Engineer: What surface of the target does this binder cover?

Analyst: Mostly a face of beta strands, with neighbouring loops and the N-terminal stretch, on a plasmid replication, integration and excision activator from Actinomycetes. Structures and effects on binding are all computed estimates here, and none is measured.

Engineer: The target is MPSYAIDSKRQPMTATGIVEPVFEWEETPDGRRRPSETQARNEATGMPLWQVEVLYTQVVFGRRSTATAMVTVDAEEEPKPRDLSPIGFVALRAEVRVNKAGGITEYWNAESVLLPSSSSKPAGAGNPNDKAAA

The starting minibinder, our first incumbent, is SKKYVEEQFKKYGPVLAIKEFEENGVKYYLVVQEEQNKAYLVLEDKASILPLEDPEEVLKLIQ

Computed backbone of the complex, before any changes:
């Protein structure tokens, strides 16, 4: 499926504050699929996968709209953005999938999140308030 | 439509390249504008325009 690198600087996003682990899917004995209790990991990095819920606005040919997305990232620890706060991403991408019924679904992923107050530029990395200040 | 999408983008500057993709009756577009060398993904059915990071890579997809 085609995947496109999104210009994060021109697509500002707002975190809702909701972050959920991504679970591996399993097949039940009757052939149905369900999420397991095993968190999925990025095979290349070994880090757990998380989905970060975001909101963004668009102006499309004079029309404004609001959209929601779940952005998949891998991180050792759960990202903790503040509710309804600005959020950025490193290497943000959208995969476009055309459904059989004729709709389009976007699957979003990024290498990491960028939180407004998560900079490591203070003299001490790992400041206890980094996640609370997001 | 491709013509409509192109006309909308021309309001903001020349269009260097545009390509239509179609699957299951659904169309979407890649657009590259000459000025500022900017690229976009247009999902017409969702009324969505997404700015793309790398216009040179997008041009390769359009060729």
């Amino acid at each position: 499926m085609p995947s496109y690198a999104i210009d994060s600087k021109r697509q500002p996003m707002t975190a809702t504050g909701i972050v959920e682990p991504v679970f591996e899917w399993e097949e039940t004995p009757d052939g149905r699929r369900r999420p397991s209790e095993t968190q999925a990991r990025n095979e290349a990095t070994g880090m757990p996968l998380w989905q970060v819920e975001v909101l963004y606005t668009q102006v499309v040919f004079g029309r404004r709209s609001t959209a929601t997305a779940m952005v998949t990232v891998d991180a050792e620890e759960e990202p903790k953005p503040r509710d309804l706060s600005p959020i950025g991403f490193v290497a943000l991408r959208a995969e476009v999938r055309v459904n059989k019924a004729g709709g389009i679904t976007e699957y979003w992923n990024a290498e990491s999140v960028l939180l407004p107050s998560s900079s490591s530029k203070p003299a001490g990395a790992g400041n206890p308030n980094d996640k609370a200040a997001a | 439509s491709k013509k409509y999408v192109e006309e909308q983008f021309k309001k903001y500057g020349p269009v260097l390249a545009i390509k239509e993709f179609e699957e299951n009756g659904v169309k979407y577009y890649l657009v590259v504008q000459e000025e500022q060398n900017k690229a976009y993904l247009v999902l017409e059915d969702k009324a969505s325009i997404l700015p793309l990071e790398d216009p040179e890579e997008v041009l390769k997809l359009i060729q």

In the first round, do I49->V and L52->Y together improve binding, or are they a liability?

Analyst: They are a large predicted liability, so the incumbent stays. Binder I49, in the fourth strand, rests against target V60 and F61. L52, in the following loop, touches target Y4 and hydrogen-bonds through its backbone to target R10. The variant has no reliable docked position, and this round cannot separate the two changes.

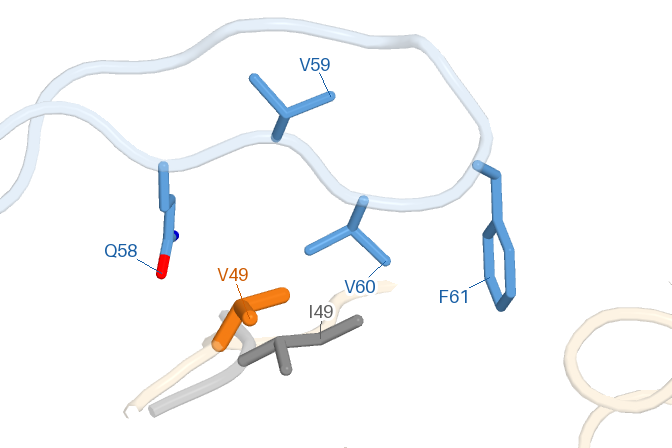
I49->V near target Q58, V59, V60 and F61, with the old side chain gray, the new one orange and target residues blue. Each close-up shows one of several predicted models, with close polar atoms joined by dashes; only those that persist from model to model count as bonds in the text.

Engineer: Categorise Q8->E: affinity-enhancing, affinity-reducing or affinity-neutral.

Analyst: Affinity-neutral in the prediction, and not kept. Position 8, in the binder's first helix, lies against target F61 with either residue. Their shapes are similar, so the contact seems to tolerate the added charge.

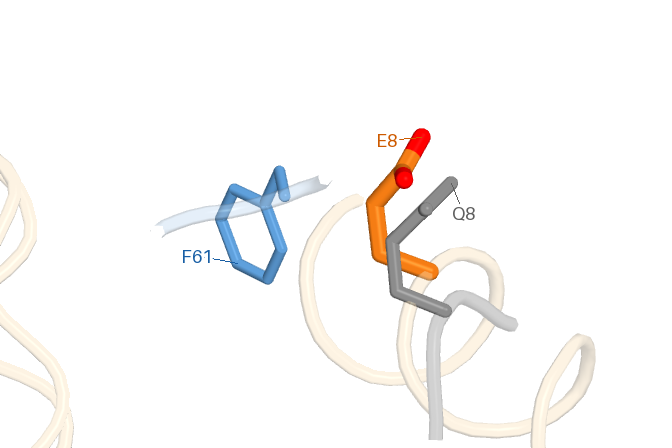
Q8->E beside target F61.

Engineer: A colleague thinks E23->D with K38->N binds more poorly than the incumbent. Is that true?

Analyst: No, predicted binding is comparable, and the incumbent stands. The shorter D23, in the binder's first strand, still reaches target V98. In the third strand, N38 keeps lysine's contact with target R10 without placing a positive charge beside it. That ought to relieve repulsion, but the pair shows no net benefit.

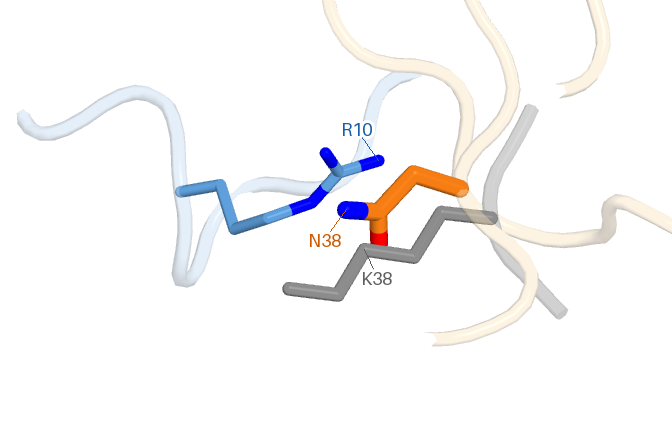
K38->N beside target R10.

Engineer: Help me understand how Y28->I with I49->Y affects recognition.

Analyst: Predicted recognition suffers badly, and both are dropped. Binder position 28, in the second strand, only grazes the target either way. Y49 gives up target V60 and F61 for V59, and binder K46 loses its packing against target E106. The ring may be too large for isoleucine's place, though Y28->I could share the blame.

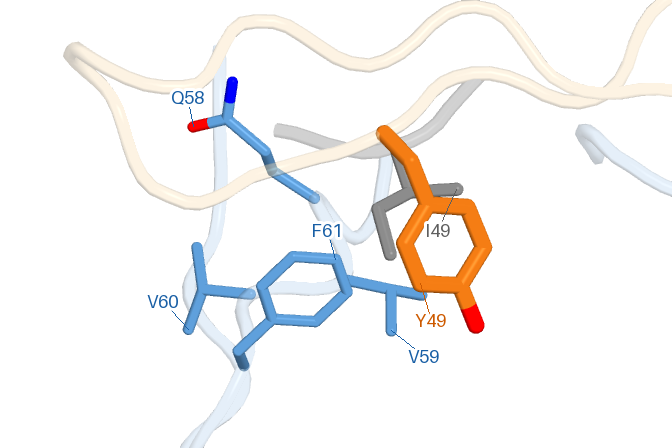
I49->Y with target Q58, V59, V60 and F61.

Engineer: Do K38->I and E53->S undermine what the incumbent does well?

Analyst: Yes, severely in the model, so neither is kept. The binder shifts, I38 hardly reaches target R10, and binder Y40 loses both its hydrogen bond and its packing with that arginine. In the loop, S53 retains the backbone bond to target A5 but no longer packs against it. Loosening the hold around R10 is a plausible cause.

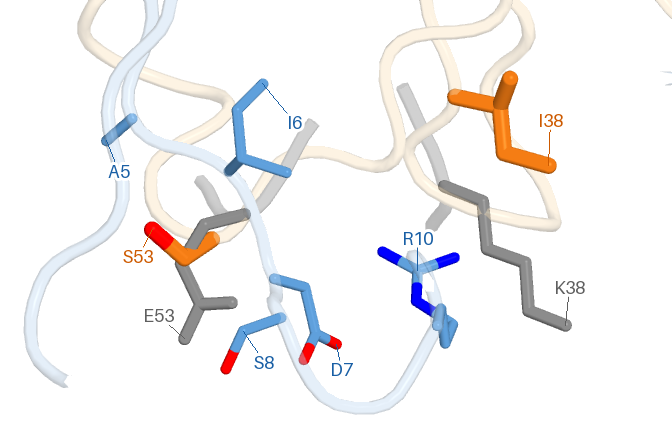
E53->S and K38->I near target A5, I6, D7, S8 and R10.

Engineer: Up, down or flat: how does A47->P affect binding?

Analyst: Flat, as predicted, so the incumbent stays. Alanine in the binder's fourth strand just brushes target Q58 and V60. Proline's ring settles against V60, but binder K46 leaves target I104, and the two effects may cancel.

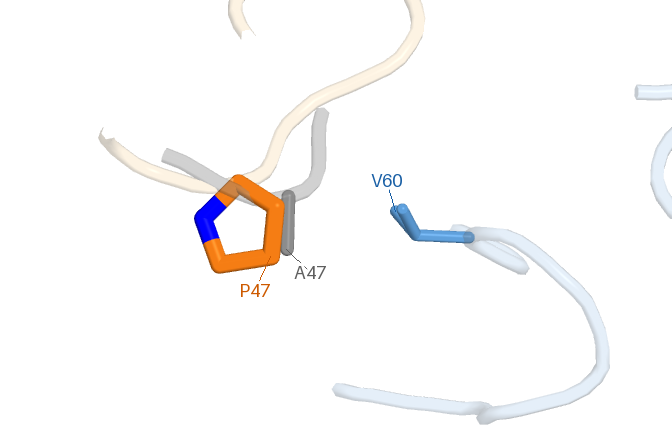
A47->P beside target V60.

Engineer: Is L52->Y alone an improvement or a liability?

Analyst: A large predicted liability, and it is discarded. Leucine contacts target Y4 and R10, whereas tyrosine leaves no dependable binding arrangement. This change is enough to account for the first round, perhaps because a bulky ring cannot fit beside the target's N-terminal stretch.

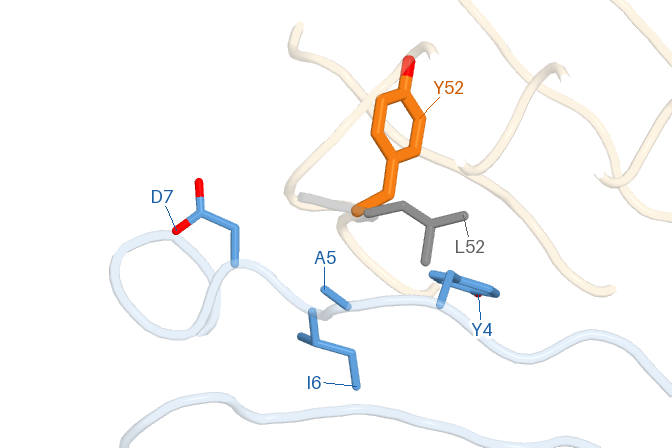
L52->Y near target Y4, A5, I6 and D7.

Engineer: How would you categorise Q8->P with F9->D?

Analyst: Affinity-reducing by prediction, and not carried forward. Both helix positions lose their contact with target F61, as does binder I49. Proline tends to disrupt helices and aspartate is a poor partner for an aromatic ring, so either could open up the cluster around F61.

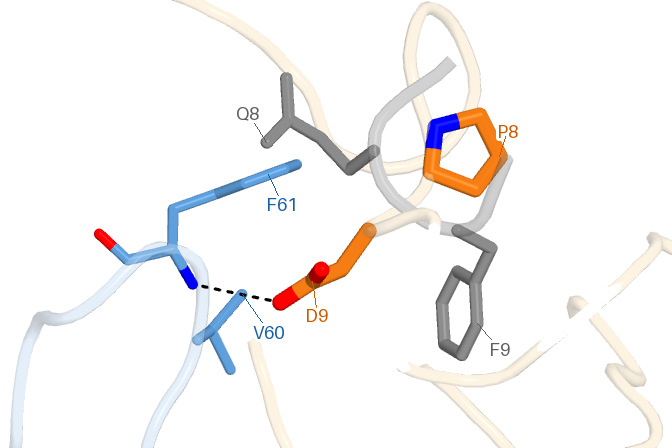
F9->D and Q8->P near target V60 and F61.

Engineer: My colleague expects E44->L with I49->V to bind more poorly. Do you agree?

Analyst: No, it is predicted to bind more strongly and becomes the incumbent. Binder E44, in a loop, has no lasting target contact, while leucine there brushes target F61. V49 keeps target V60 and F61 and adds a backbone hydrogen bond to target Q58. A smaller side chain may let the strand sit closer, but neither change can be credited alone.

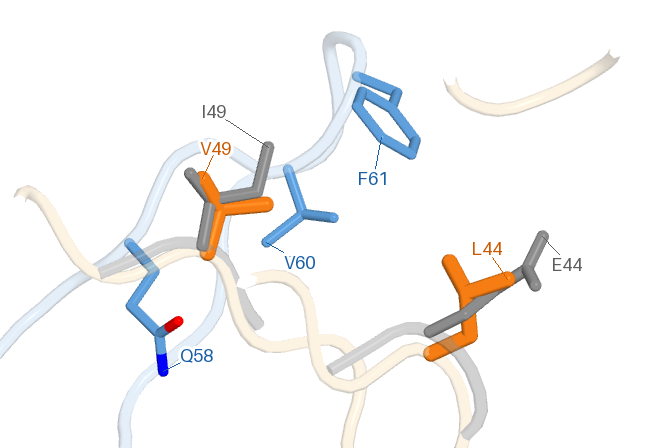
I49->V and E44->L near target Q58, V60 and F61.

Engineer: What does L43->F do to recognition?

Analyst: Modelled recognition suffers, so leucine stays. From the binder's third strand, L43 spans target V96, I104 and E106. Phenylalanine keeps V96 and reaches target M1 but loses the other two. The flat ring apparently fits this strand surface less well, despite new contacts elsewhere.

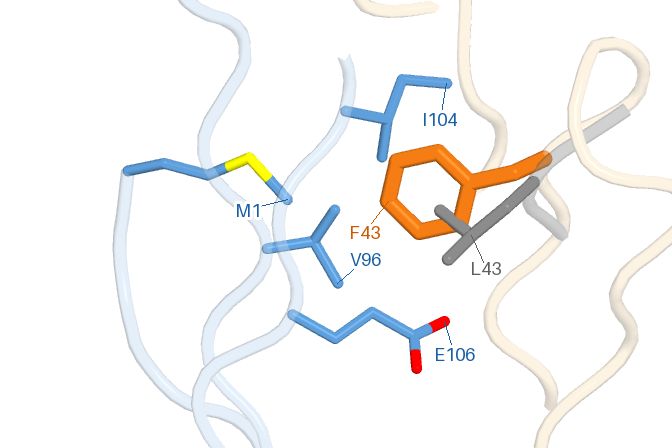
L43->F with target M1, V96, I104 and E106.

Engineer: Does Q8->E undermine the present incumbent?

Analyst: No, it keeps pace in the prediction, without being adopted. As before, glutamate lies against target F61 just as glutamine does.

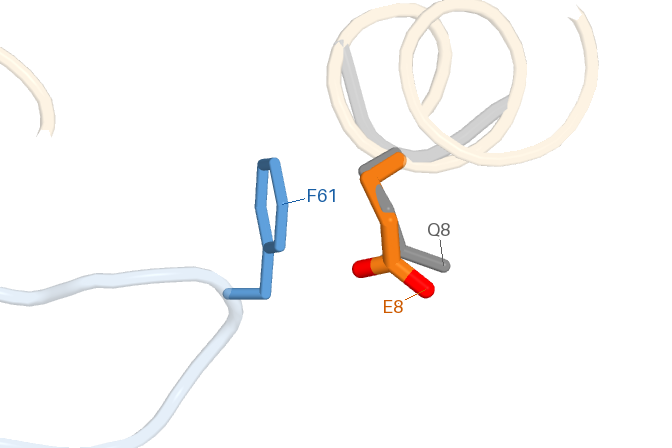
Q8->E next to target F61.

Engineer: Up, down or flat for Y40->M with L52->V?

Analyst: Sharply down in the model, and both are dropped. Binder Y40, in the third strand, packs and hydrogen-bonds with target R10. Methionine has no hydroxyl and scarcely touches it. V52 keeps leucine's contacts, although binder L61, in the second helix, loses target Y4. The weaker grip on R10 is one likely cause, but valine is not cleared.

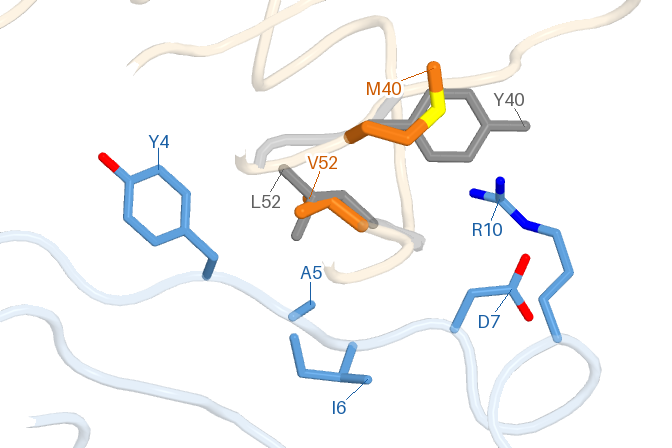
L52->V and Y40->M near target Y4, A5, I6, D7 and R10.

Engineer: Does K27->R help binding or hurt it?

Analyst: Neither; it is predicted to be neutral, and the incumbent stays. Lysine in the binder's second strand only skims target I104, and arginine makes no consistent contact. The charge is unchanged and little is at stake.

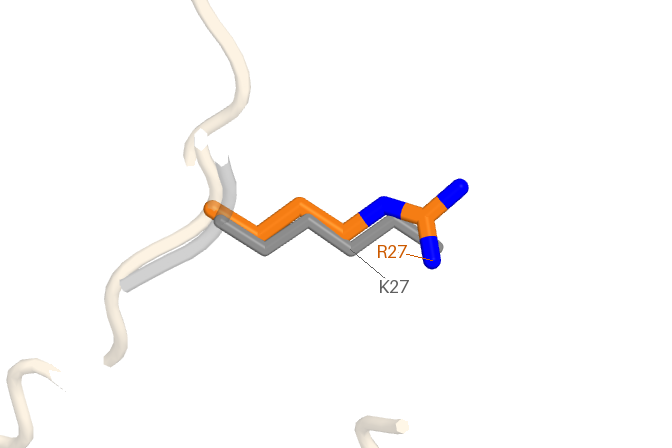
K27->R, with no target residue near enough to be drawn.

Engineer: Which category fits Q8->H with L50->N?

Analyst: Affinity-neutral, as computed, and neither is kept. Binder H8 still meets target F61, though binder F9 loses it. In the fourth strand, L50 lies against target I6, E106 and W108. Asparagine keeps W108 and hydrogen-bonds to target Q11 and E106, so polar contacts may make up for lost hydrophobic ones. Binder Y28 also gains a hydrogen bond to target Y4.

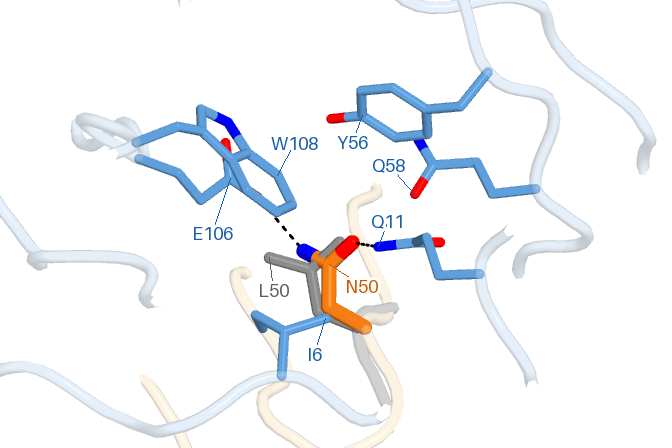
L50->N among target I6, Q11, Y56, Q58, E106 and W108.

Engineer: Is my colleague right that K46->N with L52->H binds more poorly?

Analyst: Yes, predicted binding is far poorer, and the incumbent stands. Binder K46, in a loop, touches target I104 and E106, and L52 touches target Y4, but the variant finds no trustworthy placement. Histidine puts another ring at 52, which echoes the tyrosine result, though losing the lysine may also matter.

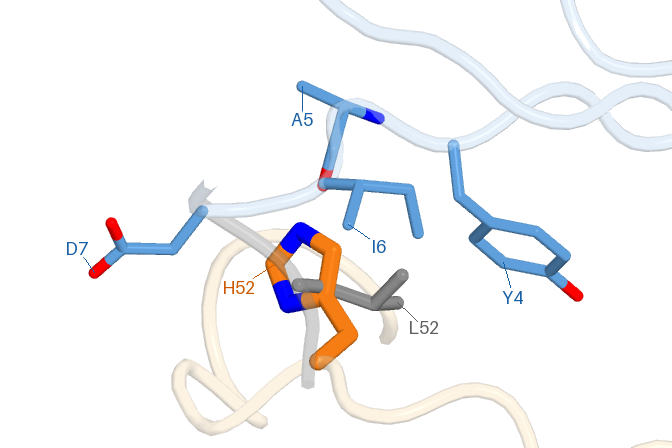
L52->H near target Y4, A5, I6 and D7.

Engineer: Can you explain the effect of V26->K on recognition?

Analyst: Predicted recognition improves, making this the incumbent. Valine in the binder's second strand contacts target V98, G102 and I104. Lysine keeps V98 and I104, presumably through its hydrocarbon stem. Binder N24 now packs against target V98, and binder Y28 packs and hydrogen-bonds with target Y4. Those gains also appear in the neutral round with L50->N, so the contacts do not fully explain the improvement.

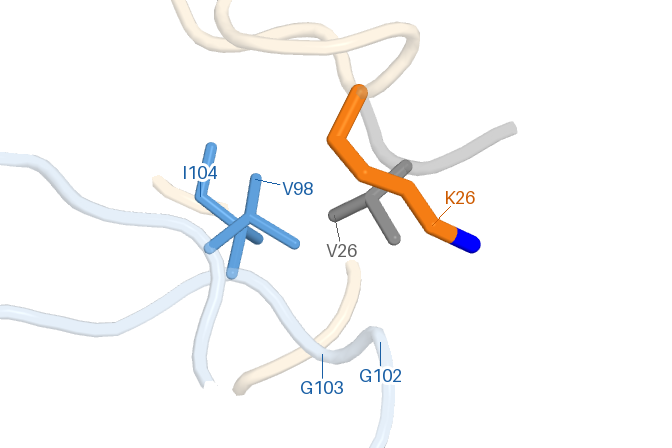
V26->K with target V98, G102, G103 and I104.

Engineer: Do K26->I and Y28->F undermine that incumbent?

Analyst: Yes, heavily in the prediction, so both are dropped. Binder I26 touches the same target residues that valine does in earlier designs. Binder Y28 lies against target P2, Y4, V96 and I104 and hydrogen-bonds to Y4, whereas phenylalanine contacts only target M1. The hydroxyl may hold the ring in place, but the benefit of lysine 26 is removed at the same time.

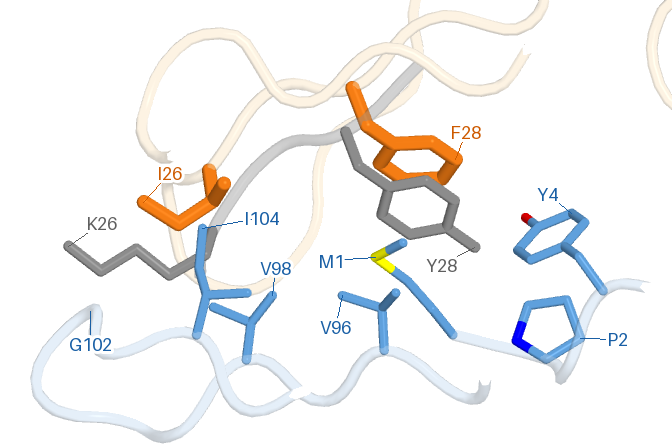
K26->I and Y28->F near target M1, P2, Y4, V96, V98, G102 and I104.

Engineer: And K27->P with L50->F: up, down or flat?

Analyst: Up in the model, and the pair becomes the incumbent. Binder P27 only skims target I104, as lysine does. F50 keeps target E106 and W108 and exchanges I6 for Y56, putting an aromatic ring between aromatic partners. Binder K26 also gains a hydrogen bond to the backbone of target G102. The ring is an appealing explanation, but proline could contribute by reshaping the neighbouring chain.

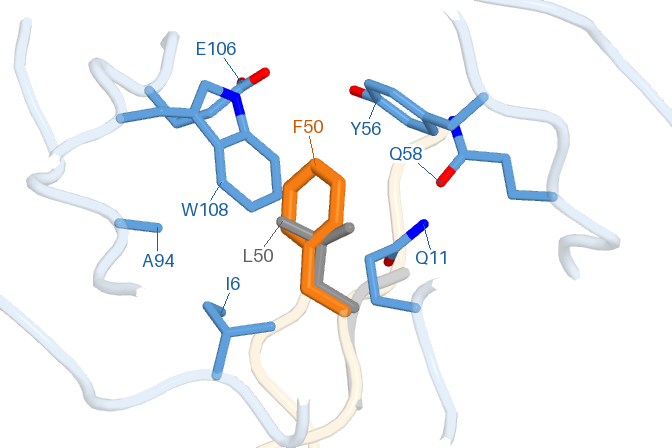
L50->F among target I6, Q11, Y56, Q58, A94, E106 and W108.

Engineer: Which design comes out best overall?

Analyst: That last incumbent, carrying V26->K, K27->P, E44->L, I49->V and L50->F. It is predicted to bind far better than the start, with a confidently modelled interface.

Its sequence is SKKYVEEQFKKYGPVLAIKEFEENGKPYYLVVQEEQNKAYLVLLDKASVFPLEDPEEVLKLIQ

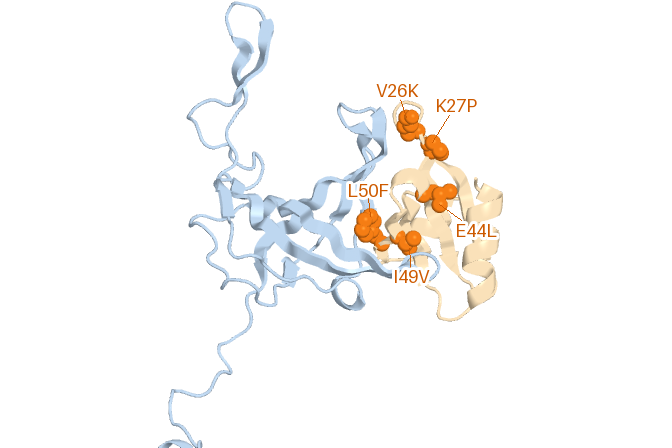
The final complex, with the target pale blue, the binder pale orange and side chains that differ from the start shown as orange spheres.

Engineer: So what does this target want from a binder?

Analyst: The predictions favor a close fit along its N-terminal stretch. Binder P51 and E53 make backbone hydrogen bonds to target D7 and A5, L52 sits against target Y4, and the tyrosines at binder positions 28 and 40 hydrogen-bond to target Y4 and R10.

On the target's strands, they favor leucine at binder 43 against V96 and I104, lysine at binder 26 across V98 and I104, and binder K46 pairing with E106. Target V60 and F61 suit a compact branched residue at binder 49, with the first helix also covering F61. Phenylalanine at binder 50 fits target Y56 and W108, although its benefit is seen only together with P27.

The changes to avoid are tyrosine at binder 52 and phenylalanine at 43, each unfavorable alone. Evidence from paired changes also argues against histidine at 52, tyrosine at 49, proline and aspartate at 8 and 9, and replacing Y28 or Y40. Binder positions 8, 27 and 47 appear more forgiving of the modest variation that leaves neighbouring packing largely intact.